The target is a DUF3783 domain-containing protein from Clostridia.

Target sequence: MPMNTPTILLYNLDNPRGAKIRRMCLPLRLRTALVPREAYGLPLGELAEGVVPEAPYDGDGFDDEMLLIVNCPGPLLDLFLQAFRRQKLAPVRLKAVLTPTNREWDSVALHAELCRERQAIAEGQAAHRKGQDGE

Starting minibinder sequence: MEDFAKLFDDGKSILSVLIRYYRRGARELRNGEVKDEEDREYILEEMESLMEMILFIIRENQR

Predicted structure:
Amino acid sequence: MPMNTPTILLYNLDNPRGAKIRRMCLPLRLRTALVPREAYGLPLGELAEGVVPEAPYDGDGFDDEMLLIVNCPGPLLDLFLQAFRRQKLAPVRLKAVLTPTNREWDSVALHAELCRERQAIAEGQAAHRKGQDGE
Amino acid sequence: MEDFAKLFDDGKSILSVLIRYYRRGARELRNGEVKDEEDREYILEEMESLMEMILFIIRENQR
Repeated sequence: MPMNTPTILLYNLDNPRGAKIRRMCLPLRLRTALVPREAYGLPLGELAEGVVPEAPYDGDGFDDEMLLIVNCPGPLLDLFLQAFRRQKLAPVRLKAVLTPTNREWDSVALHAELCRERQAIAEGQAAHRKGQDGE
Repeated sequence: MEDFAKLFDDGKSILSVLIRYYRRGARELRNGEVKDEEDREYILEEMESLMEMILFIIRENQR
């Protein structure tokens, strides 16, 4: 896979819903690829480049849907979000953008961090509602 | 990777796009523009994932 090609990596979406997402991306010239569990141990940067793992991942993995957005310029991301909304496809809850820091993580670490982040946001919202009652 | 600027720097940056979509969703809910419960749930779920992506990028900048 070319290193500069905008790509959406899809996790746990080898199903009709994932197929809809992939079809939506075709007219946008946005590449898509399914990430098999065997590749979960690769650093995300290598995974994004299409590197094949020397040793397949053999851990438990995760079953949540997740998207990793790779090399996607803002204007293209705009079109992707616009198309997703227009078709009213249920959002994939876990999404991340590939960054210089997380390119060294593997998929399991990314998933864990997104879950932790979601939990922290939920706890902050609950605390905010209680604070509003006191003030 | 030299592409941190794509994350942050202009009105077309990834971060600015994500923030715009988050704010749009919030405005639609606040203004009562969304009548259908399915559309409301869509917007709420979209906003949650947008916020997670925004925070992820912001934390990246903080090192």

All the structures here, and every rise or fall in binding, come from computation and have not been checked by experiment.

## Mutant 1: K12A and I14T

Is binding to the target diminished when the binder carries K12A and I14T?

Prediction: No, it is essentially undiminished. In the binder's loop, A12 still touches target P75 and adds a backbone hydrogen bond to G74. On helix 2, I14 lies against target L77 and V97, while the smaller, polar T14 hydrogen bonds to the backbone of C72 instead. The new bonds may offset the lost hydrophobic contact. The starting design remains the current lead.

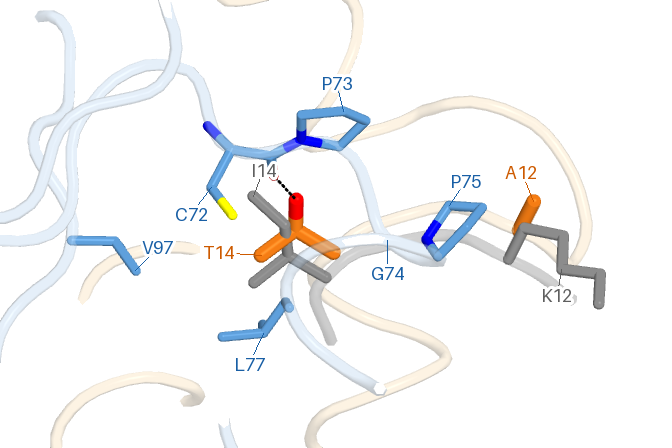
I14T and K12A near target C72, G74, P75, L77 and V97, with old side chains in gray, new ones in orange and target residues in blue. The close-ups each come from a single predicted structure, whose polar contacts are dashed; the discussion ignores those that don't recur across predictions.

## Mutant 2: R24K

Judge the R24K mutant: does binding to the target drop?

Prediction: No, it holds steady. Binder R24, on helix 2, puts a positive charge close to target R85. Lysine is also positive and sits near the same residue, so any repulsion presumably persists. The mutation is not kept.

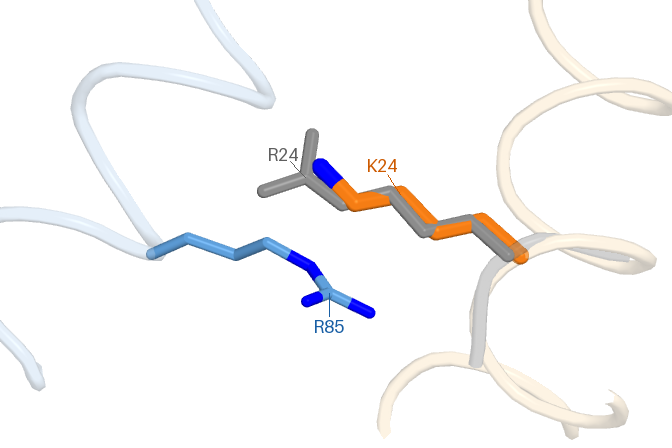
R24K beside target R85.

## Mutant 3: S49D and R59N

Is binding preserved with S49D and R59N?

Prediction: No, it's greatly reduced. Both mutations lie on helix 3. Binder S49 rests against target R93 and hydrogen bonds to K95, whereas D49 forms salt bridges with R93, K95 and R118. That looks attractive, but stripping water from a carboxylate can cost more than its bridges repay. Meanwhile, N59 loses the arginine's bridge to target E117, and binder E45 slips off target P91. Either mutation could contribute, and both are dropped.

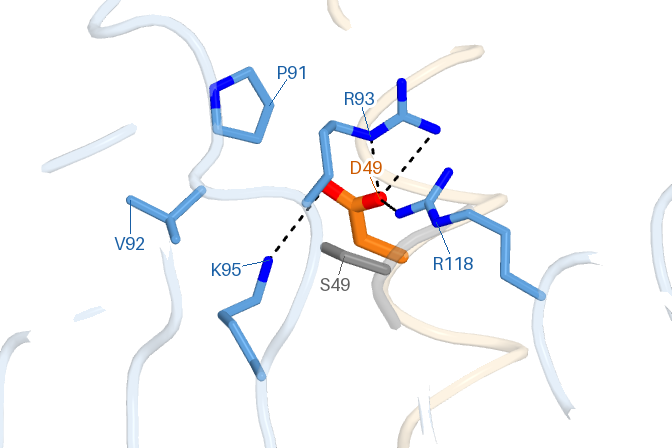
S49D among target P91, V92, R93, K95 and R118.

## Mutant 4: K12L

Does K12L sacrifice binding strength?

Prediction: Yes, strength is sacrificed. The loop lysine touches target P75, but leucine finds no lasting partner. Binder S13 gains a hydrogen bond to the backbone of target G74, while binder F4, on helix 1, leaves target P100. This suggests the mutation alters how the binder sits, with effects beyond the loop. The current lead keeps K12.

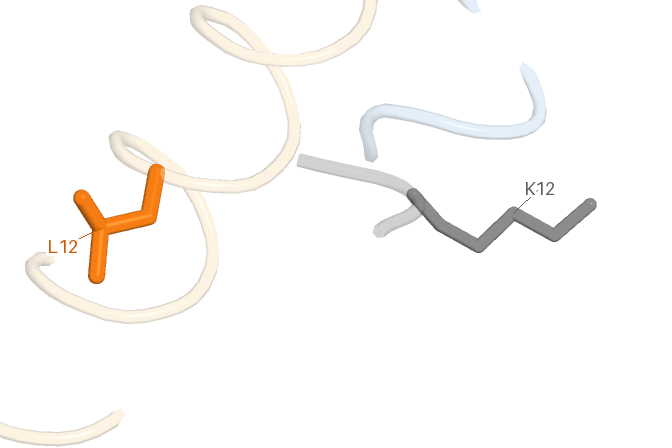
K12L, with the old binder laid onto the new pose and no target residue near enough to draw.

## Mutant 5: K12V

Is binding diminished in the K12V mutant?

Prediction: Yes, diminished. Valine keeps the lysine's contact with target P75. Farther away, binder E60 loses its hydrogen bond to target T99, and binder R63 meets target T101. The contacts offer no clear explanation, though a bulky hydrophobic side chain may suit this loop poorly. K12 stays.

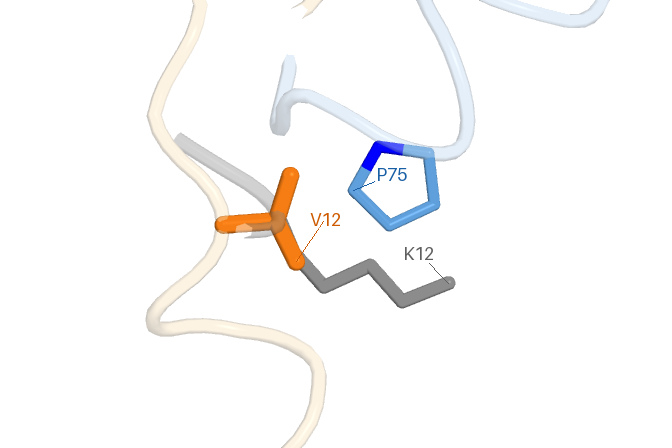
K12V next to target P75.

## Mutant 6: S49E

Judge the S49E mutant: does binding drop?

Prediction: Yes, it drops. In place of serine's hydrogen bond to target K95, glutamate makes salt bridges to R93 and K95 and reaches P91. Contacts shift elsewhere too: binder E60 gains target N102, but binder R59 loses its bridge to target E117. Both acidic replacements have now appeared in poorer designs, suggesting that this spot prefers a small, neutral side chain despite its positive surroundings. S49 is retained.

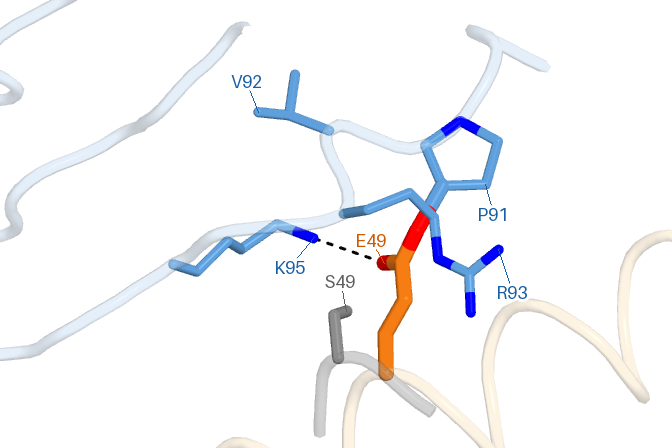
S49E with target P91, V92, R93 and K95.

## Mutant 7: Y21F and L55V

Is binding preserved with Y21F and L55V?

Prediction: Preserved and improved. On helix 2, F21 gives up the tyrosine's hydrogen bonds to target D78, but its ring still nestles against D78, L81 and Q82. On helix 3, V55 keeps the leucine's contact with target I121 and adds E117. Binder Y42 also gains a hydrogen bond to the backbone of target L89, and binder E60 gains one to target N102.

Slightly smaller side chains may let the helices settle better, although neither mutation can be credited alone. This mutant becomes the current lead.

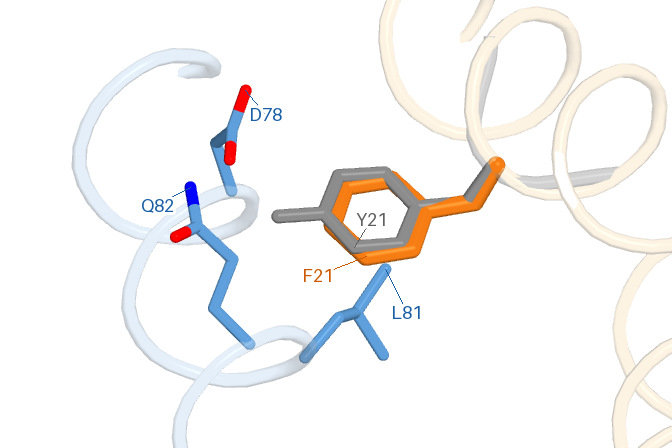
Y21F against target D78, L81 and Q82.

## Mutant 8: R20H and R59K

Do R20H and R59K sacrifice binding strength?

Prediction: Yes, strength is lost. On helix 2, H20 no longer makes the arginine's salt bridge to target D78, which pairs with binder K12 instead. K59 maintains the bridge to target E117. Elsewhere, binder F4 comes away from target P100, and binder E60 fits less closely against target N102. With so much moving, the missing R20 bridge need not be the cause. Neither mutation is kept.

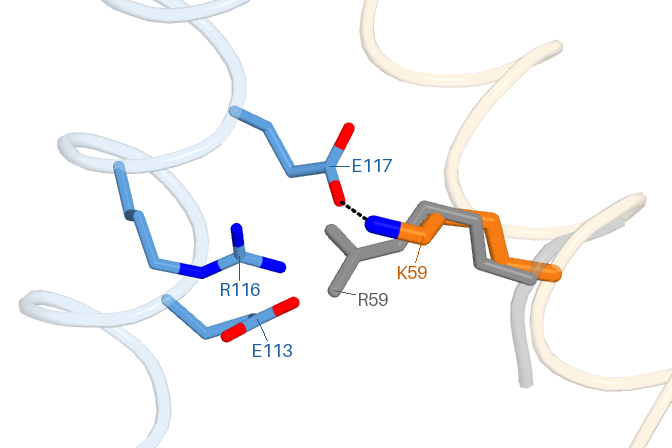
R59K near target E113, R116 and E117.

## Mutant 9: E60M

Is binding diminished in the E60M mutant?

Prediction: No, it is about the same. Near the end of helix 3, binder E60 hydrogen bonds to target T99 and N102. Methionine gives up those bonds but lies along T99, T101 and W105, and its backbone bonds to T101. Nonpolar contact seems to make up for the polar contact lost. The current lead keeps E60.

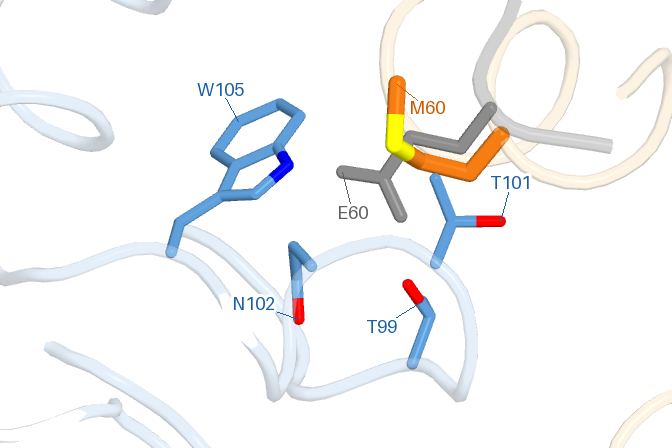
E60M among target T99, T101, N102 and W105.

## Mutant 10: R24Y

Judge the R24Y mutant: does binding drop?

Prediction: Yes, it drops. Tyrosine removes the positive charge beside target R85 and leans against that residue instead. On paper this is a sensible exchange, so the contacts do not explain the result. Relieving an apparent repulsion is no guarantee of a better design, and binder R24 stays.

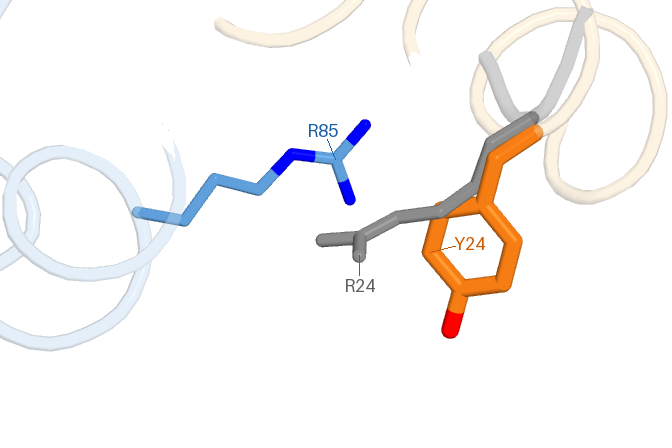
R24Y beside target R85.

## Mutant 11: F4I and R24V

Is binding preserved with F4I and R24V?

Prediction: No, it's sharply reduced. Binder F4 rests on target P100, a favorable pairing of aromatic ring and proline that I4 does not maintain. V24 removes the like charge near target R85 but makes no lasting contact of its own. Losing the proline contact is a plausible cost, yet position 24 has proved sensitive by itself, so the blame cannot be divided. Both mutations are discarded.

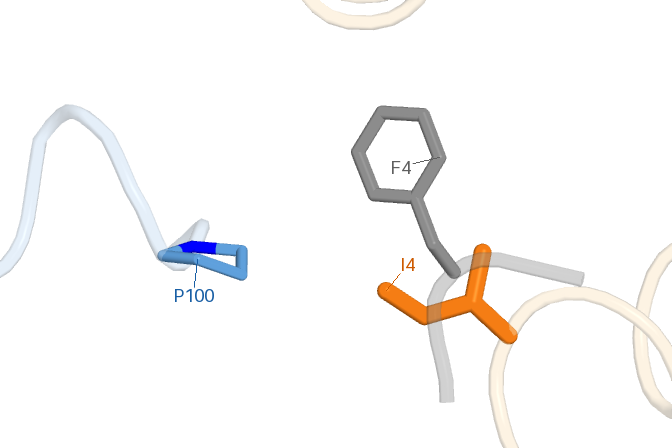
F4I near target P100, with the old binder laid onto the new pose.

## Mutant 12: Y42M

Does Y42M sacrifice binding strength?

Prediction: No, strength improves. On helix 3, binder Y42 hydrogen bonds to the backbone of target F84, R85 and L89 and presses against R85, L89, A90 and P91. Methionine forgoes those bonds and settles along K88, A90 and P91, while binder E46 gains contact with target P91. A flexible, nonpolar chain may follow this target loop better than a rigid ring does. Y42M joins Y21F and L55V in the current lead.

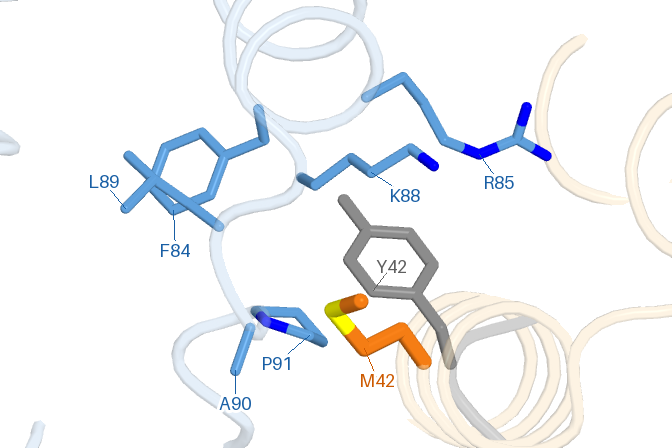
Y42M alongside target F84, R85, K88, L89, A90 and P91.

## Mutant 13: F21H and M53L

Is binding diminished with F21H and M53L?

Prediction: No, it is enhanced. Binder H21 keeps a ring against target L81 and Q82 and adds a hydrogen bond to D78, which phenylalanine's side chain cannot make. On helix 3, L53 retains the methionine's contact with target K95 and extends to A96.

Nearby, binder S49 bonds to the backbone of target V92, and binder L50 meets target L81. Binder F56 also reaches target A96, leaving W105 and E113. The middle of the interface appears to fit more snugly, though the mutations are not tested separately. Both enter the current lead.

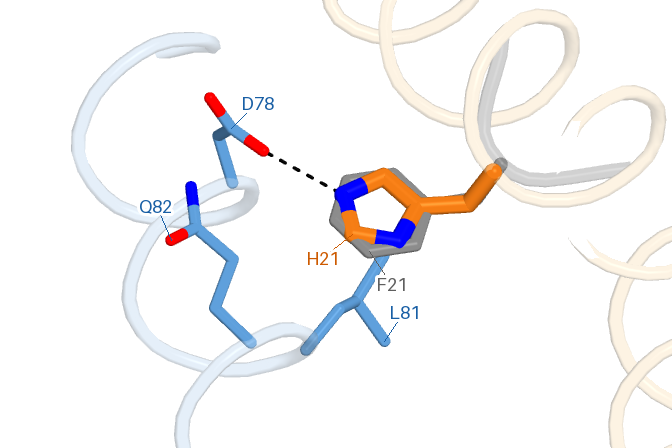
F21H against target D78, L81 and Q82.

## Mutant 14: R20Y and R59Y

Judge the mutant with R20Y and R59Y: does binding drop?

Prediction: No, it holds steady. Binder R20 and R59 form salt bridges with target D78 and E117, respectively, and the tyrosines only graze those partners. The bridges seem to contribute little overall, as is common when water competes for the charges. The current lead is unchanged.

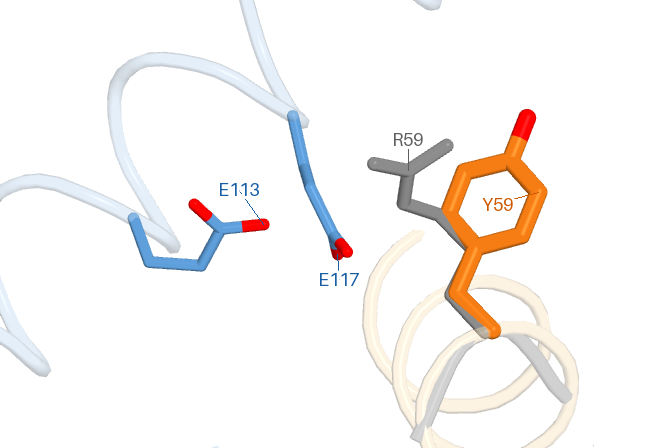
R59Y near target E113 and E117.

## Mutant 15: E2P

Is binding preserved in the E2P mutant?

Prediction: Yes, essentially preserved. Position 2 lies in the loop at the binder's N-terminus, where neither glutamate nor proline stays in touch with the target. Binder S13 picks up a hydrogen bond to the backbone of target G74, with no evident benefit. E2P is not carried forward.

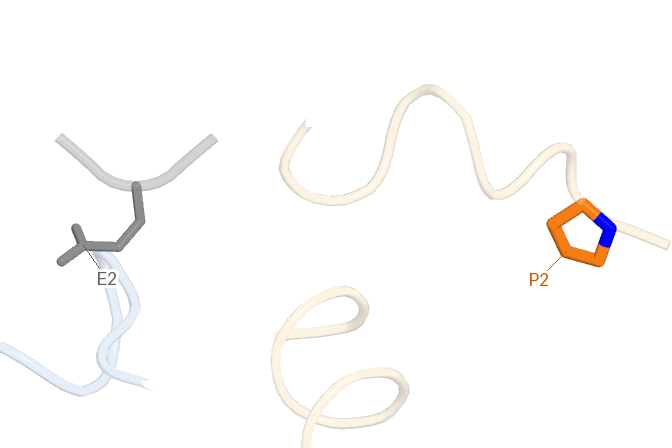
E2P, with the old binder laid onto the new pose and no target residue close enough to show.

## Mutant 16: K12A and R59K

Do K12A and R59K sacrifice binding strength?

Prediction: No, strength is preserved. Binder A12 lets go of target P75, and K59 bridges to target E113 in place of E117. Binder D39 also loses its bridge to target K88. Alanine at position 12 is again tolerated within a pair, so the earlier trouble with leucine and valine may reflect their shape more than the loss of lysine. The current lead stands.

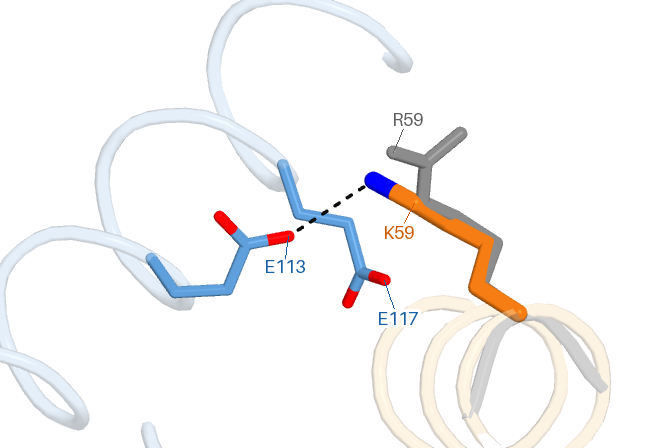
R59K with target E113 and E117.

## Mutant 17: V17Y

Is binding diminished in the V17Y mutant?

Prediction: Yes, diminished. On helix 2, binder V17 tucks against target G74, L77 and D78. Tyrosine keeps G74 and D78 but trades the hydrophobic L77 for P75. Binder R20 also loses its bridge to target D78, and binder E45 loosens against target R93. The ring is probably too large for the space valine fills, nudging the binder out of position. V17 stays.

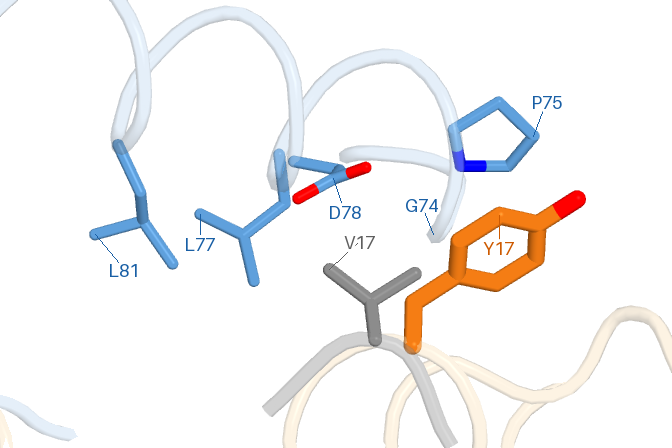
V17Y among target G74, P75, L77, D78 and L81.

## Mutant 18: R20M and E60Q

Judge the mutant with R20M and E60Q: does binding drop?

Prediction: No, it stays about level. Binder M20 merely brushes target D78, again suggesting that the arginine's salt bridge is dispensable. Q60 keeps the glutamate's hydrogen bonds to target T99 and N102 and adds a backbone bond to T101. These partners are uncharged, so an amide can plausibly serve as well as an acid. Neither mutation is adopted.

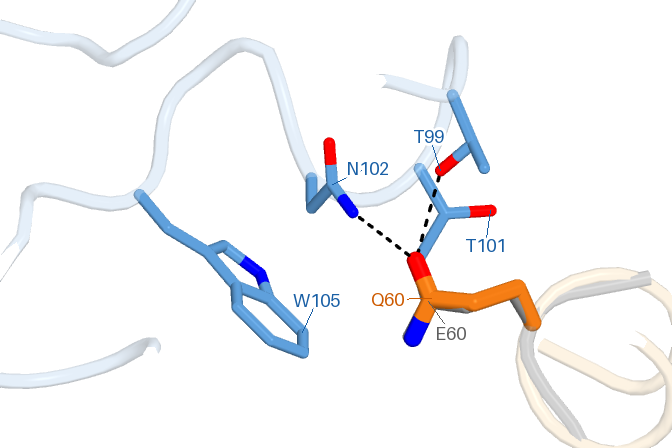
E60Q among target T99, T101, N102 and W105.

## Mutant 19: S13E

Is binding preserved in the S13E mutant?

Prediction: Yes, essentially preserved. In the binder's loop, S13 hardly reaches target G74. Glutamate hydrogen bonds to the G74 backbone and lies against G74 and P75. The cost of pinning down a flexible, charged side chain may cancel the gain, and the current lead keeps S13.

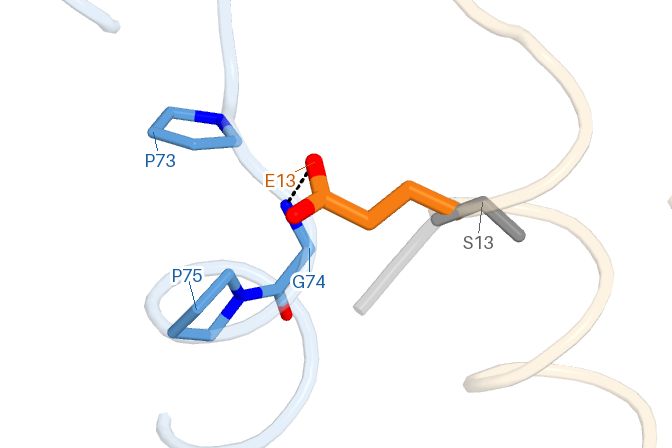
S13E beside target P73, G74 and P75.

## What this target wants

The best design overall is mutant 13, which differs from the start by Y21H, Y42M, M53L and L55V. It is predicted to bind far better than the starting design, with a confidently modelled interface.

Final binder sequence: MEDFAKLFDDGKSILSVLIRHYRRGARELRNGEVKDEEDREMILEEMESLMELIVFIIRENQR

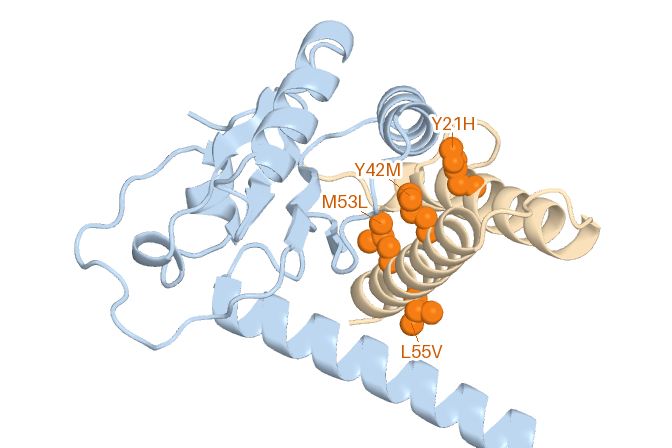
The whole final complex, with the target in pale blue, the binder in pale orange and the side chains that differ from the start as orange spheres.

The predictions favor a binder whose helices 2 and 3 fit closely through side chains of modest size. On helix 2, hydrophobic I14, V17 and L18 cover target L77, and position 17 does better with valine than with tyrosine. Position 21 suits a ring against target L81 and Q82, with histidine also bonding to D78.

On helix 3, they favor flexible, nonpolar M42 against the target loop at K88 and A90, and small, neutral S49 bonding to target V92, R93 and K95. Binder L53, V55, F56 and I57 form a hydrophobic stretch over target A96, V97, L110, L114 and I121. H21, L53 and V55 each arrived with a second mutation, so their individual worth is uncertain. On helix 1, aromatic F4 looks worth keeping, since every mutant that loses its contact with target P100 fares worse.

Charge is a less reliable guide. Binder E28, D39, E45, E46, E48 and E52 complement target R85, K88 and R93, but the salt bridges from binder R20 and R59 appear replaceable, and position 60 accepts glutamate, glutamine or methionine. Position 24 does best with arginine or lysine among the residues tried, despite its positive neighbor. In the binder, the predictions argue against an acid at 49, a bulky ring at 17, leucine or valine at 12, and a hydrophobic replacement at 24.